# Swaps in a minibinder against a Luteolibacter RelE/ParE family toxin

The target was a type II toxin-antitoxin system RelE/ParE family toxin from Luteolibacter.

Target sequence: MGRGDADAGPMMQMLLHEGAIRDIRDIVEQLSEDSAKAVEQFYHQLDAAAEFVVRHPEVGHPSGRFRRWNFKKFPYHLLYEVFSGSGELWIMVVRHDRRRPSYGMKRRPPDPWLL

Starting binder sequence: MRERIVRAKMAMFRRINPGASEEELRRQATRAYELYEAILRGEGELTPEAQRELRKADHYAVVLAFLRELERSR

All structures and binding effects described here were computed, not measured.

1. Given Leu46Phe, the candidate was expected to fall short of the starting design in binding the target. Leu46, in a binder loop, had rested against target Glu18. With phenylalanine the binder could not be placed reliably, so crowding by the larger ring was only a possible explanation. The starting design remained the current lead.

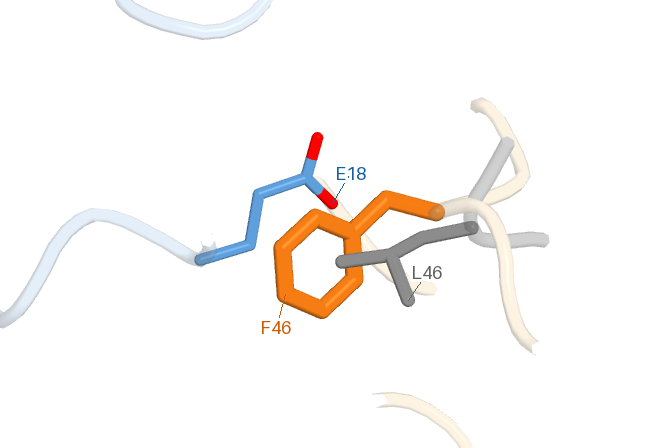
Leu46Phe beside target Glu18, with the old side chain in gray, the new one in orange and target residues in blue. These views use one predicted model apiece and draw its polar contacts as dashes; the text counts only contacts that most of the models share.

2. The Leu40Lys candidate's affinity was estimated to be lower than that of the current lead. Leu40, on binder helix 2, had lain against target Arg25 and made a backbone hydrogen bond to it. No dependable pose emerged for the lysine version, but a positive charge beside that arginine was plausibly unwelcome. The swap was dropped.

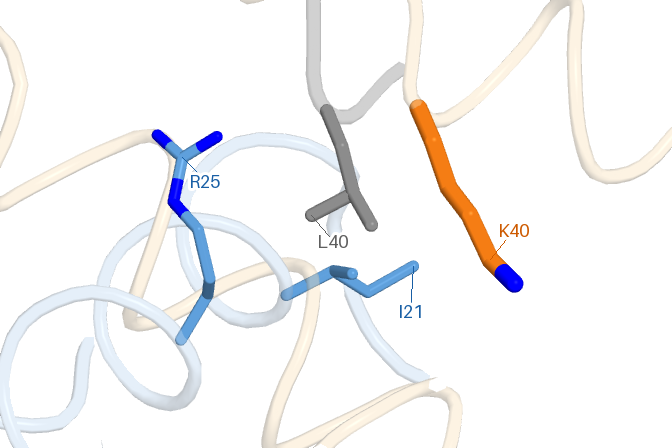
Leu40Lys near target Ile21 and Arg25, with the candidate overlaid on the earlier pose.

3. Per the model, Leu67Ala probably lowered affinity, and it was not kept. From binder helix 4, Leu67 had covered Ile21 and Ile24 on a target helix. The candidate's binding mode was uncertain, though a lone methyl group would presumably leave that hydrophobic patch poorly covered.

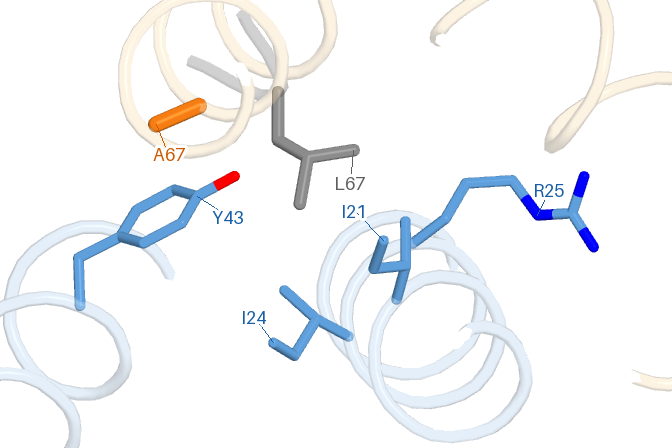
Leu67Ala overlaid on the earlier pose, with target Ile21, Ile24, Arg25 and Tyr43.

4. With Gln51Leu, predicted binding held roughly steady. Gln51, on binder helix 3, had touched Pro110 in a target loop. Leucine can suit a proline ring, but the modelled complex was too uncertain to show whether the two met. The current lead kept its glutamine.

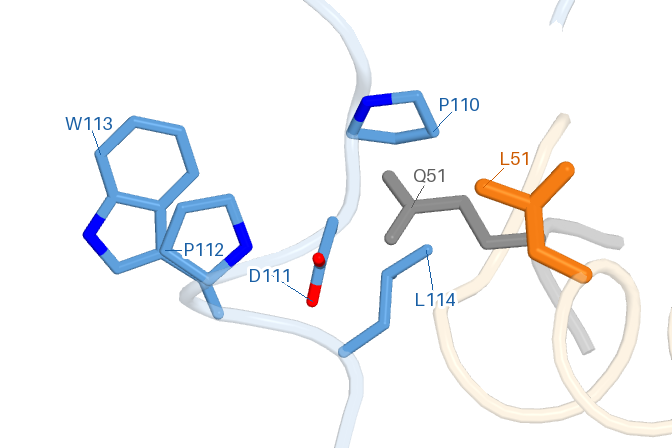
Gln51Leu beside the target stretch from Pro110 to Leu114.

5. Next came Lys9Ile, and predicted affinity improved greatly. Neither residue at this site on binder helix 1 made a lasting contact with the target, so the contacts did not explain the gain. Isoleucine may have helped the binder's own helices pack together. This candidate became the current lead.

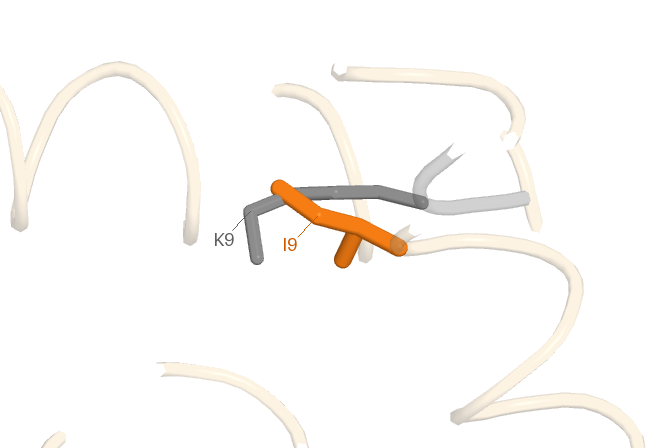
Lys9Ile, with no target residue near enough to be drawn.

6. For Arg55Met + Arg68Gln, computed affinity was diminished versus the current lead. Binder Arg55, on helix 3, had formed a salt bridge with target Glu88 and leaned on target Trp90, whereas methionine only grazed the surface. On binder helix 4, Gln68 still met target Tyr43 but lacked the arginine's salt bridge to target Glu40. Binder Leu46 also left target Glu18. Lost charge pairing was a likely cause, though neither swap could be singled out, and both were dropped.

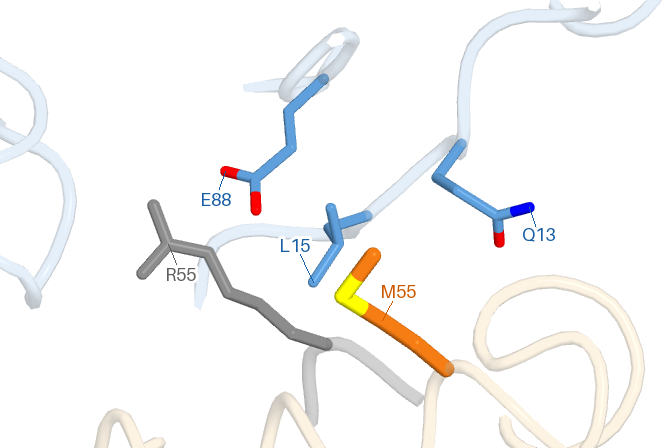
Arg55Met near target Gln13, Leu15 and Glu88, with the old binder overlaid on the new pose.

7. Given Arg55Phe + Ala57Arg, the candidate was expected to bind less well than the current lead. On binder helix 3, Phe55 held neither target Glu88 nor Trp90, while Arg57 only brushed target Gln13, as alanine had. The binder shifted: its Pro48 reached target Pro110, and its Leu46 traded packing against target Glu18 for a backbone hydrogen bond. These contacts apparently did not make up for the losses, and the pair was discarded.

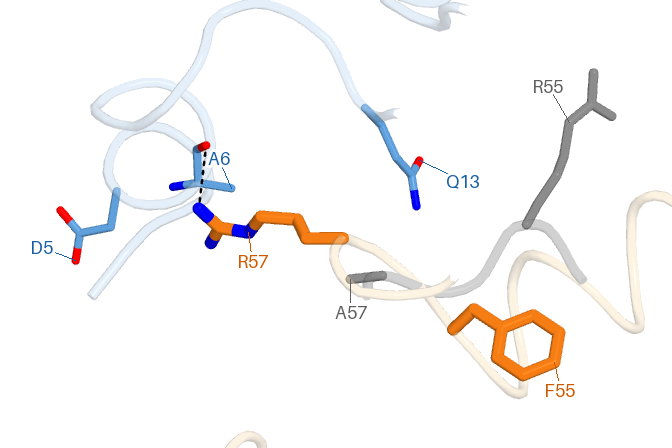
Arg55Phe + Ala57Arg with target Asp5, Ala6 and Gln13, the old binder overlaid on the new pose.

8. The affinity of Asp58His + Glu71Trp was estimated to be higher than that of the current lead. Asp58, on binder helix 3, had made no stable contact; histidine settled against Leu15 and Trp90 on the target's strands, with a main-chain hydrogen bond to target Leu16. On binder helix 4, Glu71 had reached only target Val28, while the broad indole also covered Ser32 and Val39. Binder Tyr60 gained a main-chain hydrogen bond to target Met14. Shedding a carboxylate near a largely nonpolar surface could have helped at either site, and both swaps were carried forward.

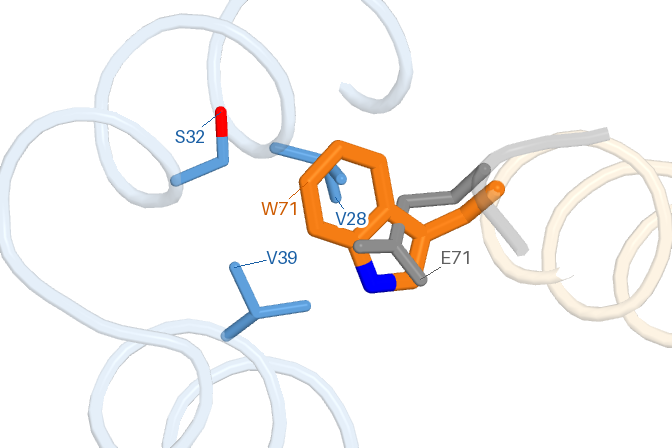
Glu71Trp with target Val28, Ser32 and Val39.

9. Per the model, Leu54Tyr + His58Ala probably boosted affinity, and this candidate became the current lead. Leu54, on binder helix 3, had not engaged the target consistently. Tyrosine lay across target Leu16, His17, Glu18 and Ile21 and hydrogen-bonded to the Leu16 backbone. Binder Ala58 preserved the histidine's packing partners and main-chain bond, suggesting that the imidazole was dispensable. Binder Tyr36 and Leu40 also closed onto target Ile21, although binder Tyr60 lost touch with target Leu16.

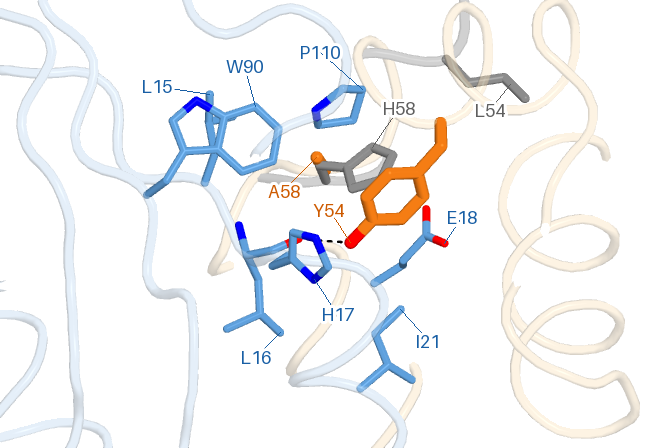
Leu54Tyr + His58Ala with target Leu15 to Glu18, Ile21, Trp90 and Pro110.

10. With Glu43Val + Leu67Ile, predicted binding weakened sharply, and the current lead stood. Glu43, in a binder loop, had only skimmed target Arg22, while binder Leu67 had sat on target Ile21 and Ile24. The candidate had no trustworthy pose. A beta-branched isoleucine may have fitted that helical site poorly, but the valine could also have been responsible.

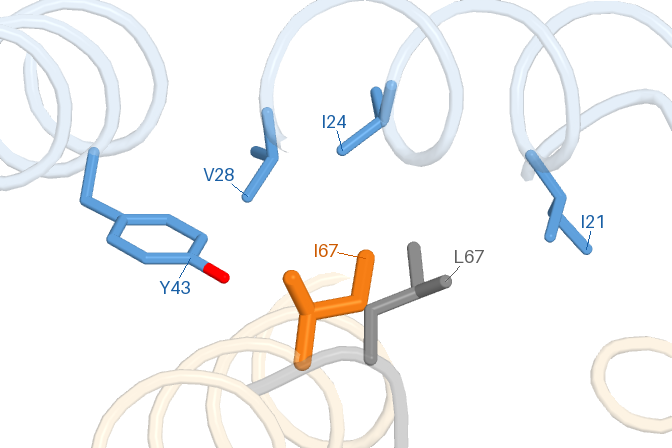
Leu67Ile with target Ile21, Ile24, Val28 and Tyr43.

11. Arg15Phe + Tyr54Glu followed, and predicted affinity worsened greatly. Position 15, on binder helix 1, had no persistent target contact before or after. Binder Glu54 lost all the tyrosine's interactions, and binder His59 let go of target Gln13 and Leu15. Replacing a ring with a negative charge near target Glu18 seemed the likelier cause, though an indirect effect from helix 1 remained possible. Neither swap was kept.

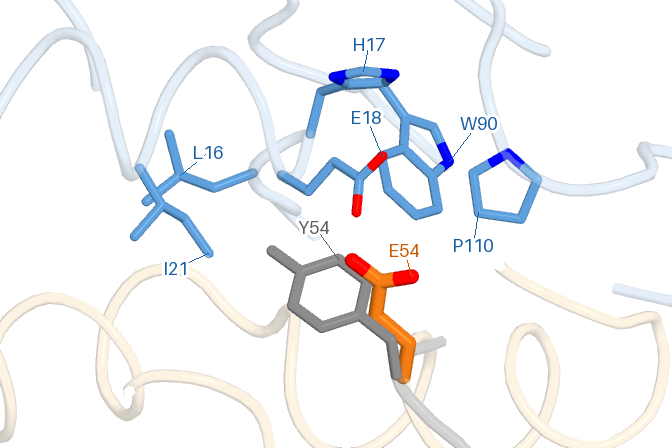
Tyr54Glu with target Leu16, His17, Glu18, Ile21, Trp90 and Pro110.

12. For Trp71Lys, computed affinity fell far below that of the current lead. The binder could no longer be positioned with confidence. Because this swap came alone, it pointed to the value of binder Trp71, which was retained: a slender, charged lysine presumably could not replace the indole over target Val28, Ser32 and Val39.

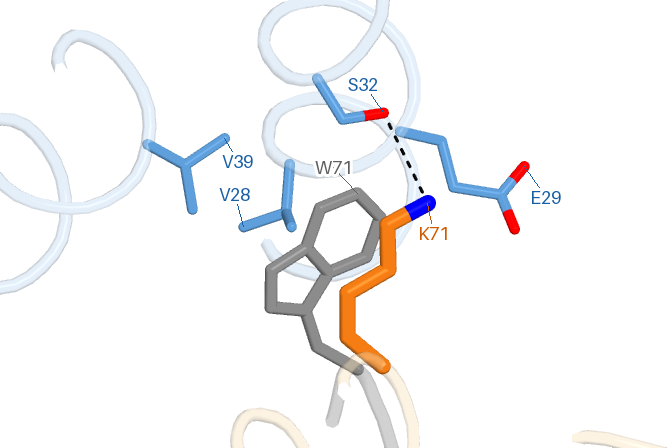
Trp71Lys with target Val28, Glu29, Ser32 and Val39.

13. Given Tyr54Asn, the candidate was expected to fall short of the current lead in binding. Asparagine found no steady partner on the target, and binder Leu46 slipped off target Glu18, although binder Tyr60 returned to target Leu16. The small amide was probably too short to reproduce the tyrosine's packing or its hydrogen bond, and the tyrosine stayed.

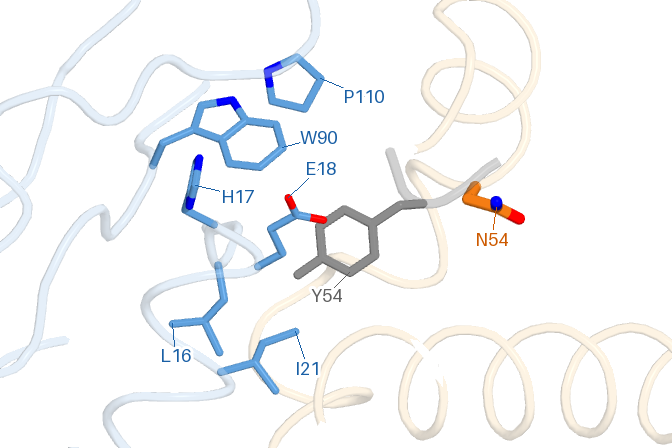
Tyr54Asn with target Leu16, His17, Glu18, Ile21, Trp90 and Pro110.

14. The affinity of Tyr54Leu + Ala58Gly was estimated to be much lower than that of the current lead. Both binder positions disengaged and the pose moved, with binder His59 taking up target Leu16 while binder Tyr36 and Ile39 came away from target Ile21. Leucine lacked the ring, and glycine may have loosened binder helix 3, but their effects could not be separated. Both were dropped.

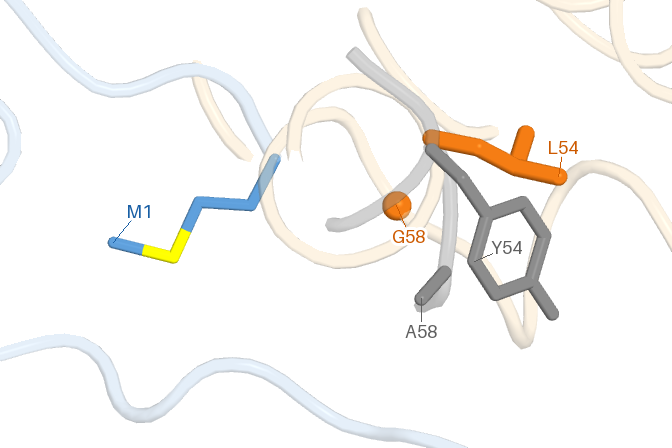
Tyr54Leu + Ala58Gly with target Met1, the old binder overlaid on the new pose.

15. Per the model, Glu43Lys + Tyr54Phe probably left affinity about the same, and the current lead stayed in place. Binder Lys43 gave up a marginal contact with target Arg22. Binder Phe54 still lay against target His17, Glu18 and Ile21 but no longer touched or bonded to Leu16, and binder Tyr36 and Leu46 lost their packing on the target. Unless the lysine masked a loss, this suggested that the ring mattered more than the hydroxyl.

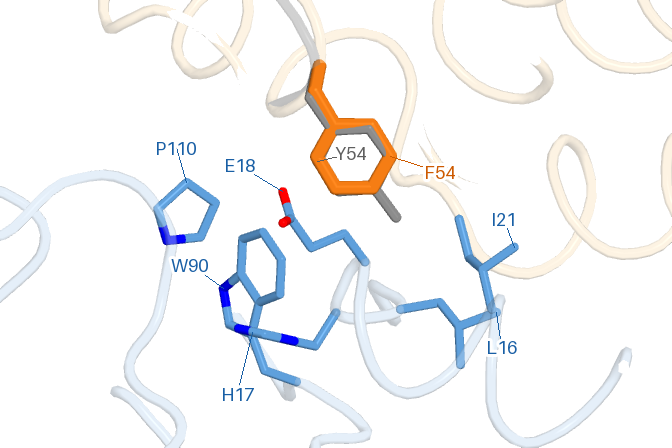
Tyr54Phe with target Leu16, His17, Glu18, Ile21, Trp90 and Pro110.

16. With Val63Ile + Arg68Gln, modelled binding weakened severely, and the pair was rejected. On binder helix 4, Ile63 met target Leu16 and Ile21 just as valine had. Binder Gln68 kept target Tyr43 but lost the arginine's salt bridge, which in the current lead went to target Asp47. Binder Leu40 and Tyr60 also parted from target Arg22 and Leu46, respectively. The missing charge, the added bulk or both may have been at fault.

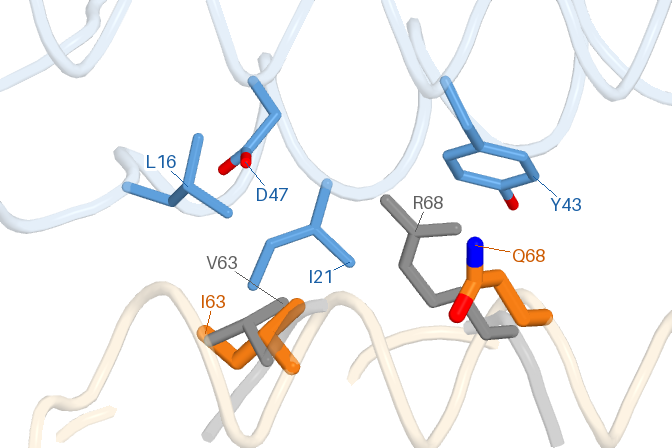
Val63Ile + Arg68Gln with target Leu16, Ile21, Tyr43 and Asp47.

The best design overall was candidate 9, which differed from the start by Lys9Ile + Leu54Tyr + Asp58Ala + Glu71Trp. It was predicted to bind far better than the starting design, with a confidently modelled interface.

Final binder sequence: MRERIVRAIMAMFRRINPGASEEELRRQATRAYELYEAILRGEGELTPEAQREYRKAAHYAVVLAFLRELWRSR

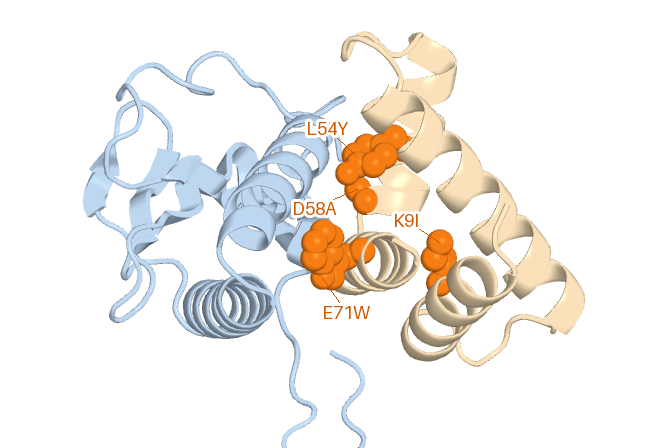
The whole final complex, with the target in pale blue, the binder in pale orange and side chains that differ from the start as orange spheres.

Against this target, the predictions favored broad hydrophobic coverage. That meant an aromatic ring at binder position 54, tyrosine or probably phenylalanine, against target His17, Glu18 and Ile21; tryptophan at binder 71 over target Val28, Ser32 and Val39; and leucine at binder 67 on target Ile21 and Ile24. Alanine sufficed at binder 58, where the main chain bonded to target Leu16. Binder Ile39, Tyr60 and Val63 also carried the modelled interface, though none was varied alone, and binder Ile9 was strongly favored without any steady target contact.

The predictions also favored designs that kept binder Arg55 and Arg68 opposite target Glu88 and Asp47, although these were replaced only in paired swaps. In the binder, they argued against nonaromatic residues at 54, lysine at 40 or 71, phenylalanine at 46 and alanine at 67. Glycine at 58 and isoleucine at 63 or 67 were disfavored less certainly, since each came with another swap.